Antibody Fv design against an Oceanospirillaceae flagellar brake protein

The target was a flagellar brake protein from Oceanospirillaceae, possibly a single domain of it: MHEMEASSEMLLESHFIWHEIRVGDLITLEANLEDDGLLLLSHDRPYQVLAKLDLAPGNQVFVVQSDITGDLVYVHPFLVASYDNSPDPSPVM

The starting Fv, numbered sequentially along each chain, was: VH: QVQLQESGPGLVKPSETLSLTCTVSGFSVSDNLWHWVRQAPGKGLEWLGVIGPESRTRYNTPFTSRLTISVDTSKNQFSLKLSSVTAADTAVYYCARSRSKSFDHWGQGTLVTVSS VL: EIVLTQSPDFQSVTPKEKVTITCRASQSVRKNLHWYQQKPDQSPKLLIKHASTLLSGIPSRFSGSGSGTDFTLTINSLEAEDAATYYCQQSYRFTSTFGQGTKLEIK

Predicted structure:
Amino acid sequence: MHEMEASSEMLLESHFIWHEIRVGDLITLEANLEDDGLLLLSHDRPYQVLAKLDLAPGNQVFVVQSDITGDLVYVHPFLVASYDNSPDPSPVM
Amino acid sequence: QVQLQESGPGLVKPSETLSLTCTVSGFSVSDNLWHWVRQAPGKGLEWLGVIGPESRTRYNTPFTSRLTISVDTSKNQFSLKLSSVTAADTAVYYCARSRSKSFDHWGQGTLVTVSS
Amino acid sequence: EIVLTQSPDFQSVTPKEKVTITCRASQSVRKNLHWYQQKPDQSPKLLIKHASTLLSGIPSRFSGSGSGTDFTLTINSLEAEDAATYYCQQSYRFTSTFGQGTKLEIK
């Protein structure tokens, strides 16, 4: 019961984060992201969102580039601690 | 540019439903997070709730049984309904947009008075 | 619920002086703390987002600092137009609360 409710809140927050963040925005993470002990992304710095992938319902990811390895890394919206949005689009010229 | 304008009756009788609409121009109502915030006369700001894409909502806890926020994409509007109002619901009501979880655009506000 | 407590509630200030307003959160909000200015009969205006990021068009005399639970808004060399009420807002987990406000008046 409580586990389902926490999961529903996580999904709602992820949904809002997913739609509020655009390609080009800067994001920071809740914690360091590692793969097999190798640091890929640091919580200490922002990363630019290079793409948004909608892989399946409930499996939406941002794509960033590791500053350490150069690899593209998937970031689930719930792992995003903060973000800074790009300005609204310019008026049509 | 994004512009927000509240509209609706300025006077509502106790026990009735307060109904307000925010008209959005310069951006699609479907692509953003939209909020209602109110301010009782002489008091501070109180966040009521948010609606986002696919009409997903989150309401401030005291209002969960009385508050409905909805979107009309054909008119590029979002709306507030607050049921069973009392004098305590008298306030200036603002619509707002959030980006980066902060409110970067606000409507001008509309006073709603709850009185017999 | 995360409660934000501002200090002071009210301050009367001489022009050109430094003003400091504090906001304390009942639990950590990390950097999810934003500052607004509201003049009489006007809508709130976002000054600072994420504790310290000044919005475009806001005078550089405004600055913000803090993280976690303790946050400060500073106005260096107050100007007459800065007379207003100031609010902090937290936005952790897309639920917002505001501080009770700090009213600044000019002596």

All structures and effects on binding described here were computed by a prediction model, and none was measured in a laboratory.

The VL R30N mutation was expected to leave affinity about the same. Arg30 in CDR-L1 had formed a salt bridge with target Glu30, which the shorter, neutral asparagine hardly reached. That bridge apparently contributed little, and the starting design remained the running best.

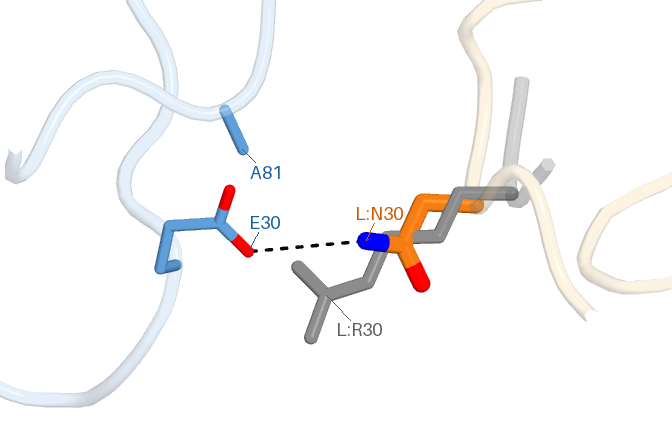
VL R30N is shown with the old side chain in gray, the new one in orange and target Glu30 and Ala81 in blue. In every panel, a dashed line is a polar contact in that particular model; the text goes by what most predictions agree on, which may be fewer bonds.

VH S98Y, in CDR-H3, made no appreciable difference to predicted affinity and was not kept. Serine had hydrogen-bonded to target Glu20, whereas tyrosine rested against it. The Fv gained contacts with target Leu29 and Ser82 while VH Ser100 lost its hold on target Tyr83, changes that may have cancelled out.

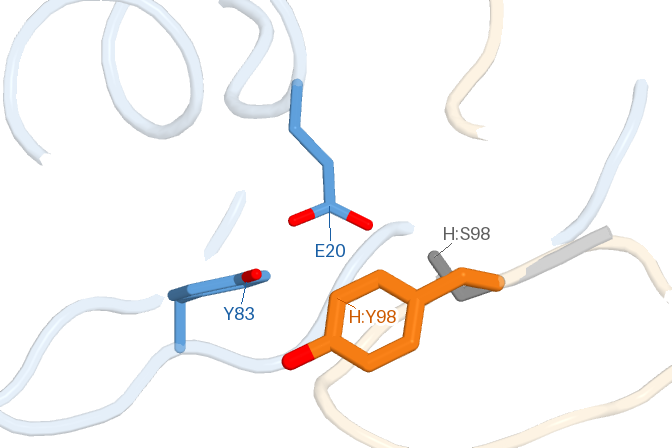
VH S98Y is shown with target Glu20 and Tyr83.

With VH F27W, expected affinity was essentially unchanged. Phe27 in CDR-H1 had lain against target Pro89, but the larger tryptophan only grazed target Asp88. The extra aromatic surface seemed to find no partner, and phenylalanine stayed.

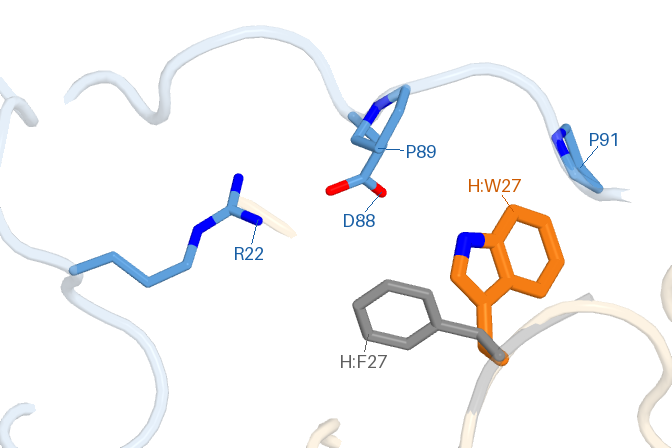
VH F27W appears near target Arg22, Asp88, Pro89 and Pro91.

A variant combining VH L33N, VH R97G and VL F94H was predicted to bind about as well as the running best and was set aside. Asn33 in CDR-H1 preserved leucine's packing against target Phe16 and Glu20, adding hydrogen bonds to Glu20 and the Phe16 backbone. His94 in CDR-L3 likewise kept its predecessor's packing and hydrogen-bonded to target Glu13 and Glu20. Gly97 in CDR-H3 gave up a salt bridge to target Asp88, but also removed a positive charge near target Arg22. Gains and losses may have offset one another.

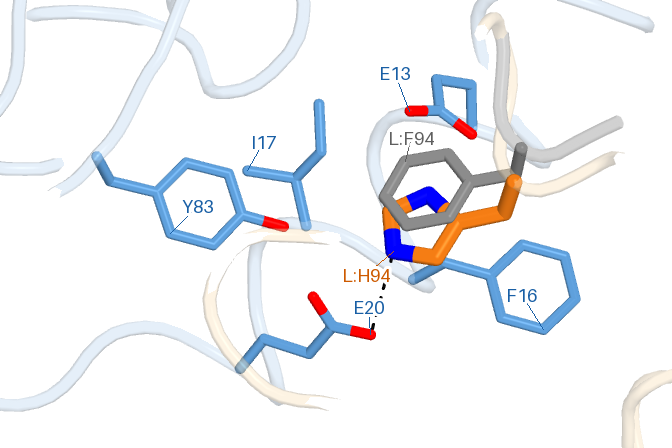
VL F94H is shown among target Glu13, Phe16, Ile17, Glu20 and Tyr83.

Together, VH E54H, VH S100R and VL R30Y were expected to reduce affinity, and they were dropped. VH Glu54 had touched target His15, VH Ser100 had hydrogen-bonded to target Asn85 and the Tyr83 backbone, and VL Arg30 had paired with target Glu30. The variant could not be placed reliably on the target, so its contacts were unknown. Arginine may have been too bulky for the serine's site, but that mutation was not tested alone.

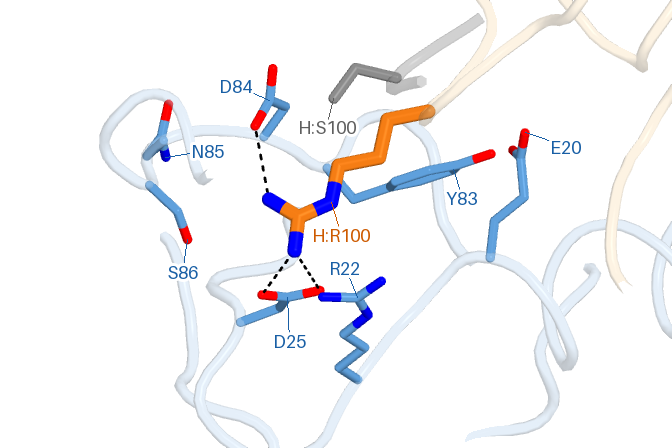
VH S100R is drawn with target Glu20, Arg22, Asp25 and Tyr83 through Ser86.

VH R56F, in CDR-H2, lowered predicted affinity and was discarded. Arginine had stretched along Leu12, His15 and Phe16 on the target helix. An aromatic ring might seem suited to that surface, but the modelled complex was too uncertain to explain the decline.

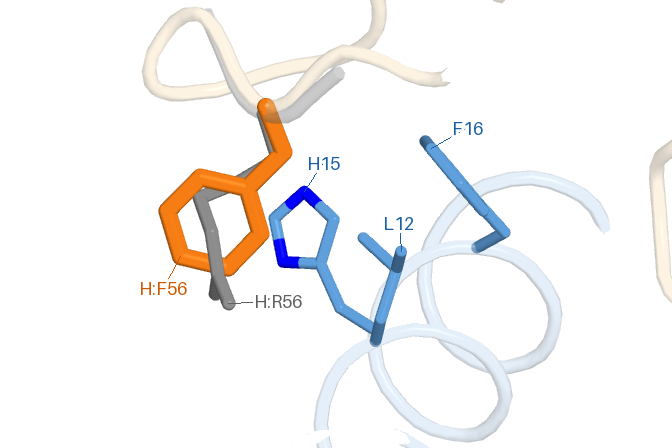
VH R56F appears with target Leu12, His15 and Phe16.

VH L33S was expected to enhance affinity and became the running best. Leucine had pressed against target Phe16 and Glu20, whereas serine offered Glu20 a hydrogen bond. A small hydroxyl plausibly suited that carboxylate better than a hydrocarbon did. Asparagine had also bonded to Glu20 without a net gain, so size or its accompanying mutations may have mattered. Nearby, the VH Asp31 backbone gained a hydrogen bond to target Arg22, and CDR-H2 traded some contacts with target Leu12 and His15 for new ones with His19.

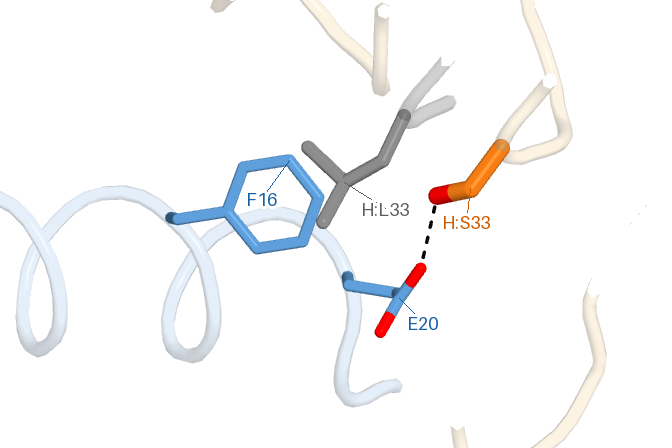
VH L33S is shown beside target Phe16 and Glu20.

Adding VL F94T enhanced predicted affinity, and the mutation was carried forward. In the running best, Phe94 had come to lie against target Glu9, Met10 and Glu13. Threonine hydrogen-bonded to Glu13 and nestled against Glu13, Phe16 and Ile17, its hydroxyl and methyl groups probably matching this partly charged, partly nonpolar patch. VH Arg58 also switched its salt bridge from target Glu13 to Glu9.

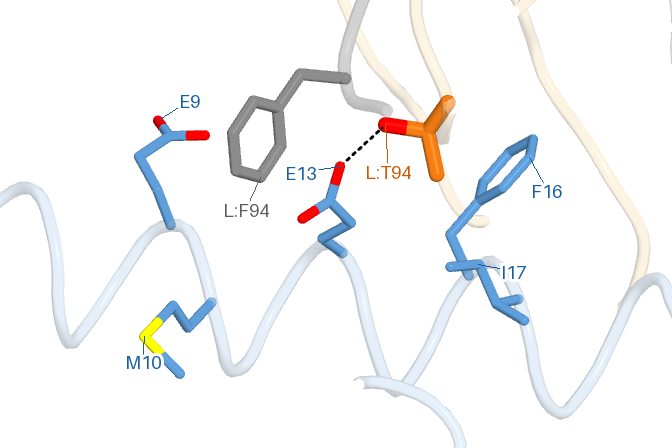
VL F94T is drawn with target Glu9, Met10, Glu13, Phe16 and Ile17.

The VH R56L variant was expected to enhance affinity and took over as the running best. Leucine retained arginine's packing against target His15, Phe16 and His19, although the hydrogen bond to His19 disappeared, as did packing between VL Arg93 and target Glu13. A compact aliphatic side chain may have fitted these rings without the cost of partly burying a charge. Hydrophobicity alone seemed insufficient, since phenylalanine had fared worse here in the starting design.

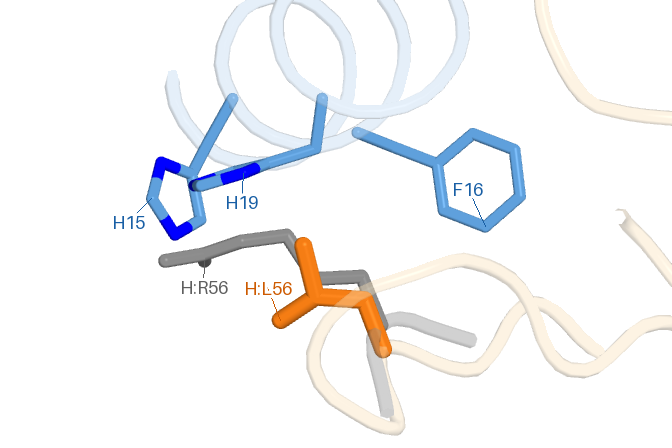
VH R56L appears beside target His15, Phe16 and His19.

VL R30S left expected affinity roughly where it was and was not adopted. Arginine had made a salt bridge with target Glu30 and hydrogen bonds to the Leu29 and Glu30 backbone, while serine made no lasting contact. As with asparagine earlier, the result suggested that these interactions were dispensable.

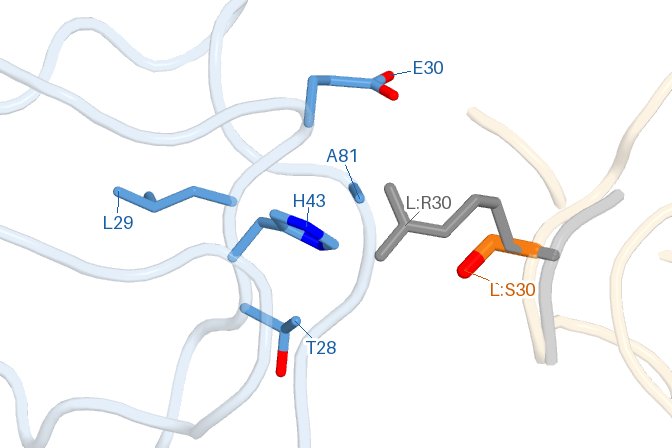
VL R30S is shown with target Thr28, Leu29, Glu30, His43 and Ala81.

The combination of VH E54G, VL K49R and VL T95H was predicted to enhance affinity, and all three mutations entered the running best. Gly54 in CDR-H2 gave up packing against target His19, framework Arg49 maintained lysine's salt bridge to target Asp84, and His95 in CDR-L3 brushed target Glu9 where threonine had made no stable contact. VL His50 gained a hydrogen bond to target Asp84, and VL Arg93 again touched target Glu13. Better engagement of Asp84 or removal of a negative charge facing an acidic target could have helped, but no single mutation could be credited.

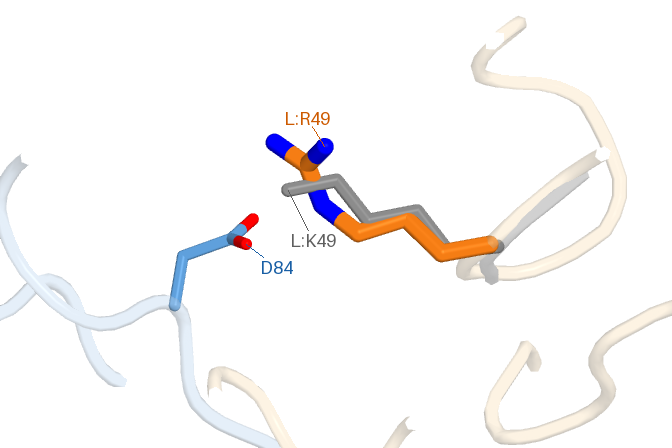
VL K49R is drawn with target Asp84.

VH S100H was expected to reduce affinity, so serine was retained. Histidine reproduced serine's hydrogen bonds to target Asp84 and Asn85, kept its packing against Asp84 and added packing against Asn85. These contacts did not account for the loss, though the earlier arginine variant was also consistent with a preference for a small residue.

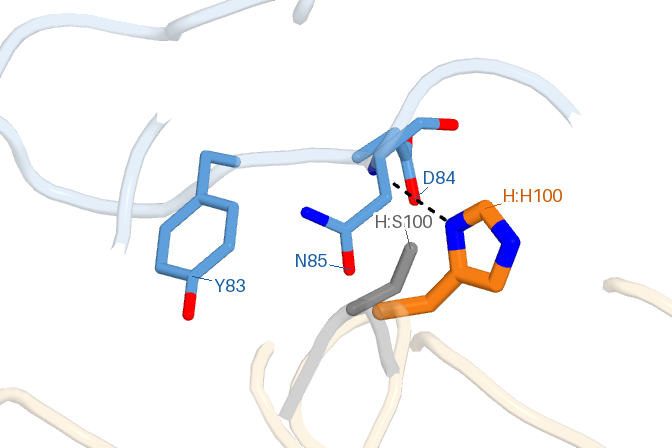
VH S100H appears with target Tyr83, Asp84 and Asn85.

Introducing VH L56D, VL Y92F and VL R93D greatly reduced predicted affinity, and the variant was rejected. VH Asp56 hydrogen-bonded to target His15 and the Phe16 backbone but lost leucine's contact with His19. In CDR-L3, Phe92 lacked the hydroxyl that had bonded to target Glu30 and no longer held any contact. Asp93 forfeited arginine's salt bridge to Glu30 and hydrogen bond to the target Phe78 backbone, and only skimmed target Glu13. Releasing Glu30 and adding carboxylates near an acidic surface were both plausible causes, and their shares could not be separated.

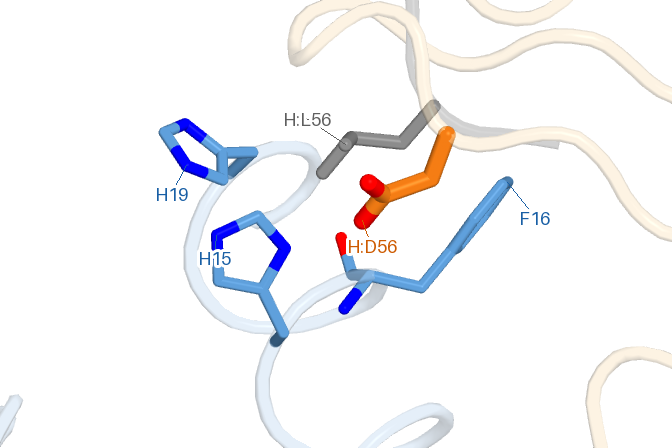
VH L56D is shown with target His15, Phe16 and His19.

For VH F27H, little change in affinity was expected, and the running best stood. Phenylalanine had by now settled against target Asp88, while histidine made no persistent contact. Together with the tryptophan result, this suggested a peripheral position.

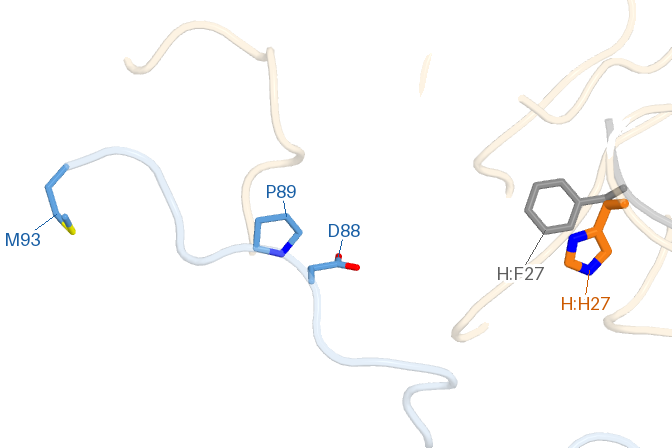
VH F27H is drawn near target Asp88, Pro89 and Met93.

A variant carrying VH N32Y, V50E and G52A was expected to reduce affinity sharply and was not kept. In CDR-H1, Asn32 had scarcely reached target Arg22, whereas tyrosine leaned on it and hydrogen-bonded to target Asp88. In CDR-H2, Ala52 pressed against target Phe16 and Glu20, where glycine had only grazed Phe16. Glu50 kept valine's contact with Phe16 but brought a negative charge close to Glu20, and VH Pro53 lost its packing there. Repulsion, perhaps with crowding, was a likely cause, although none of these mutations was examined separately.

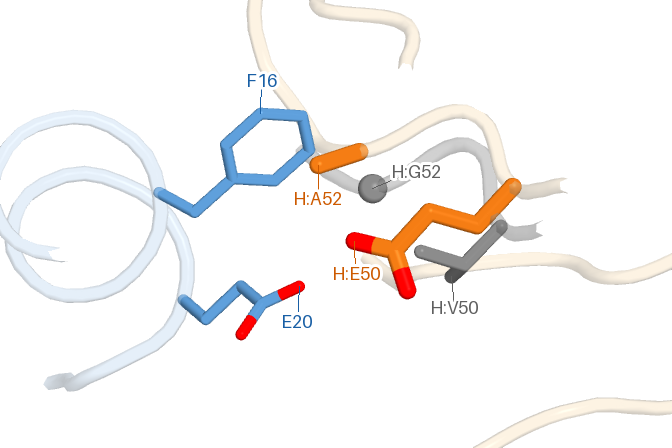
VH V50E and G52A are shown with target Phe16 and Glu20.

The overall best design carried VH L33S, E54G and R56L with VL K49R, F94T and T95H. Its interface was modelled with confidence, and its expected affinity was far above that of the starting design.

Its sequence was: VH: QVQLQESGPGLVKPSETLSLTCTVSGFSVSDNSWHWVRQAPGKGLEWLGVIGPGSLTRYNTPFTSRLTISVDTSKNQFSLKLSSVTAADTAVYYCARSRSKSFDHWGQGTLVTVSS VL: EIVLTQSPDFQSVTPKEKVTITCRASQSVRKNLHWYQQKPDQSPKLLIRHASTLLSGIPSRFSGSGSGTDFTLTINSLEAEDAATYYCQQSYRTHSTFGQGTKLEIK

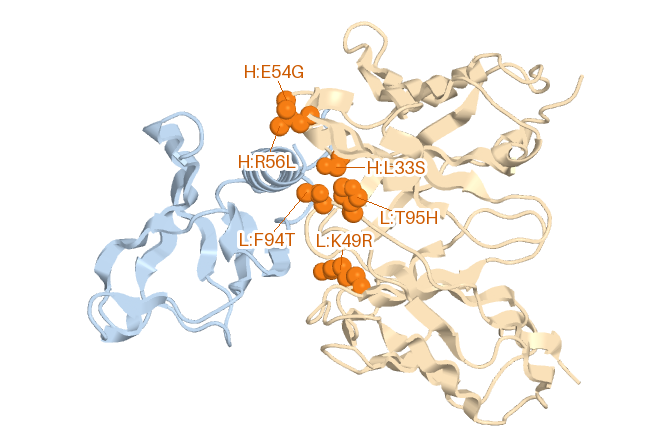
The whole final complex is shown with the target in pale blue, the Fv in pale orange and the side chains that differ from the start as orange spheres.

Overall, the predictions favored compact side chains against the target helix from Glu13 to Glu20. The best-supported choices were small hydroxyl residues facing its glutamates, VH Ser33 at Glu20 and VL Thr94 at Glu13, and aliphatic VH Leu56 over its His15, Phe16 and His19. Along target Asp84 and Asn85, they favored the small, hydrogen-bonding VH Ser100, accompanied by a basic residue at VL position 49. Combined variants suggested, less directly, keeping nonpolar VH Val50 against target Phe16, and the hydroxyl of VL Tyr92 and positive charge of VL Arg93 at target Glu30. VH position 27 and VL position 30 tolerated the single mutations tried. The predictions disfavored larger residues at VH position 100, phenylalanine at VH position 56, and combinations that brought new acidic side chains to this already acidic surface.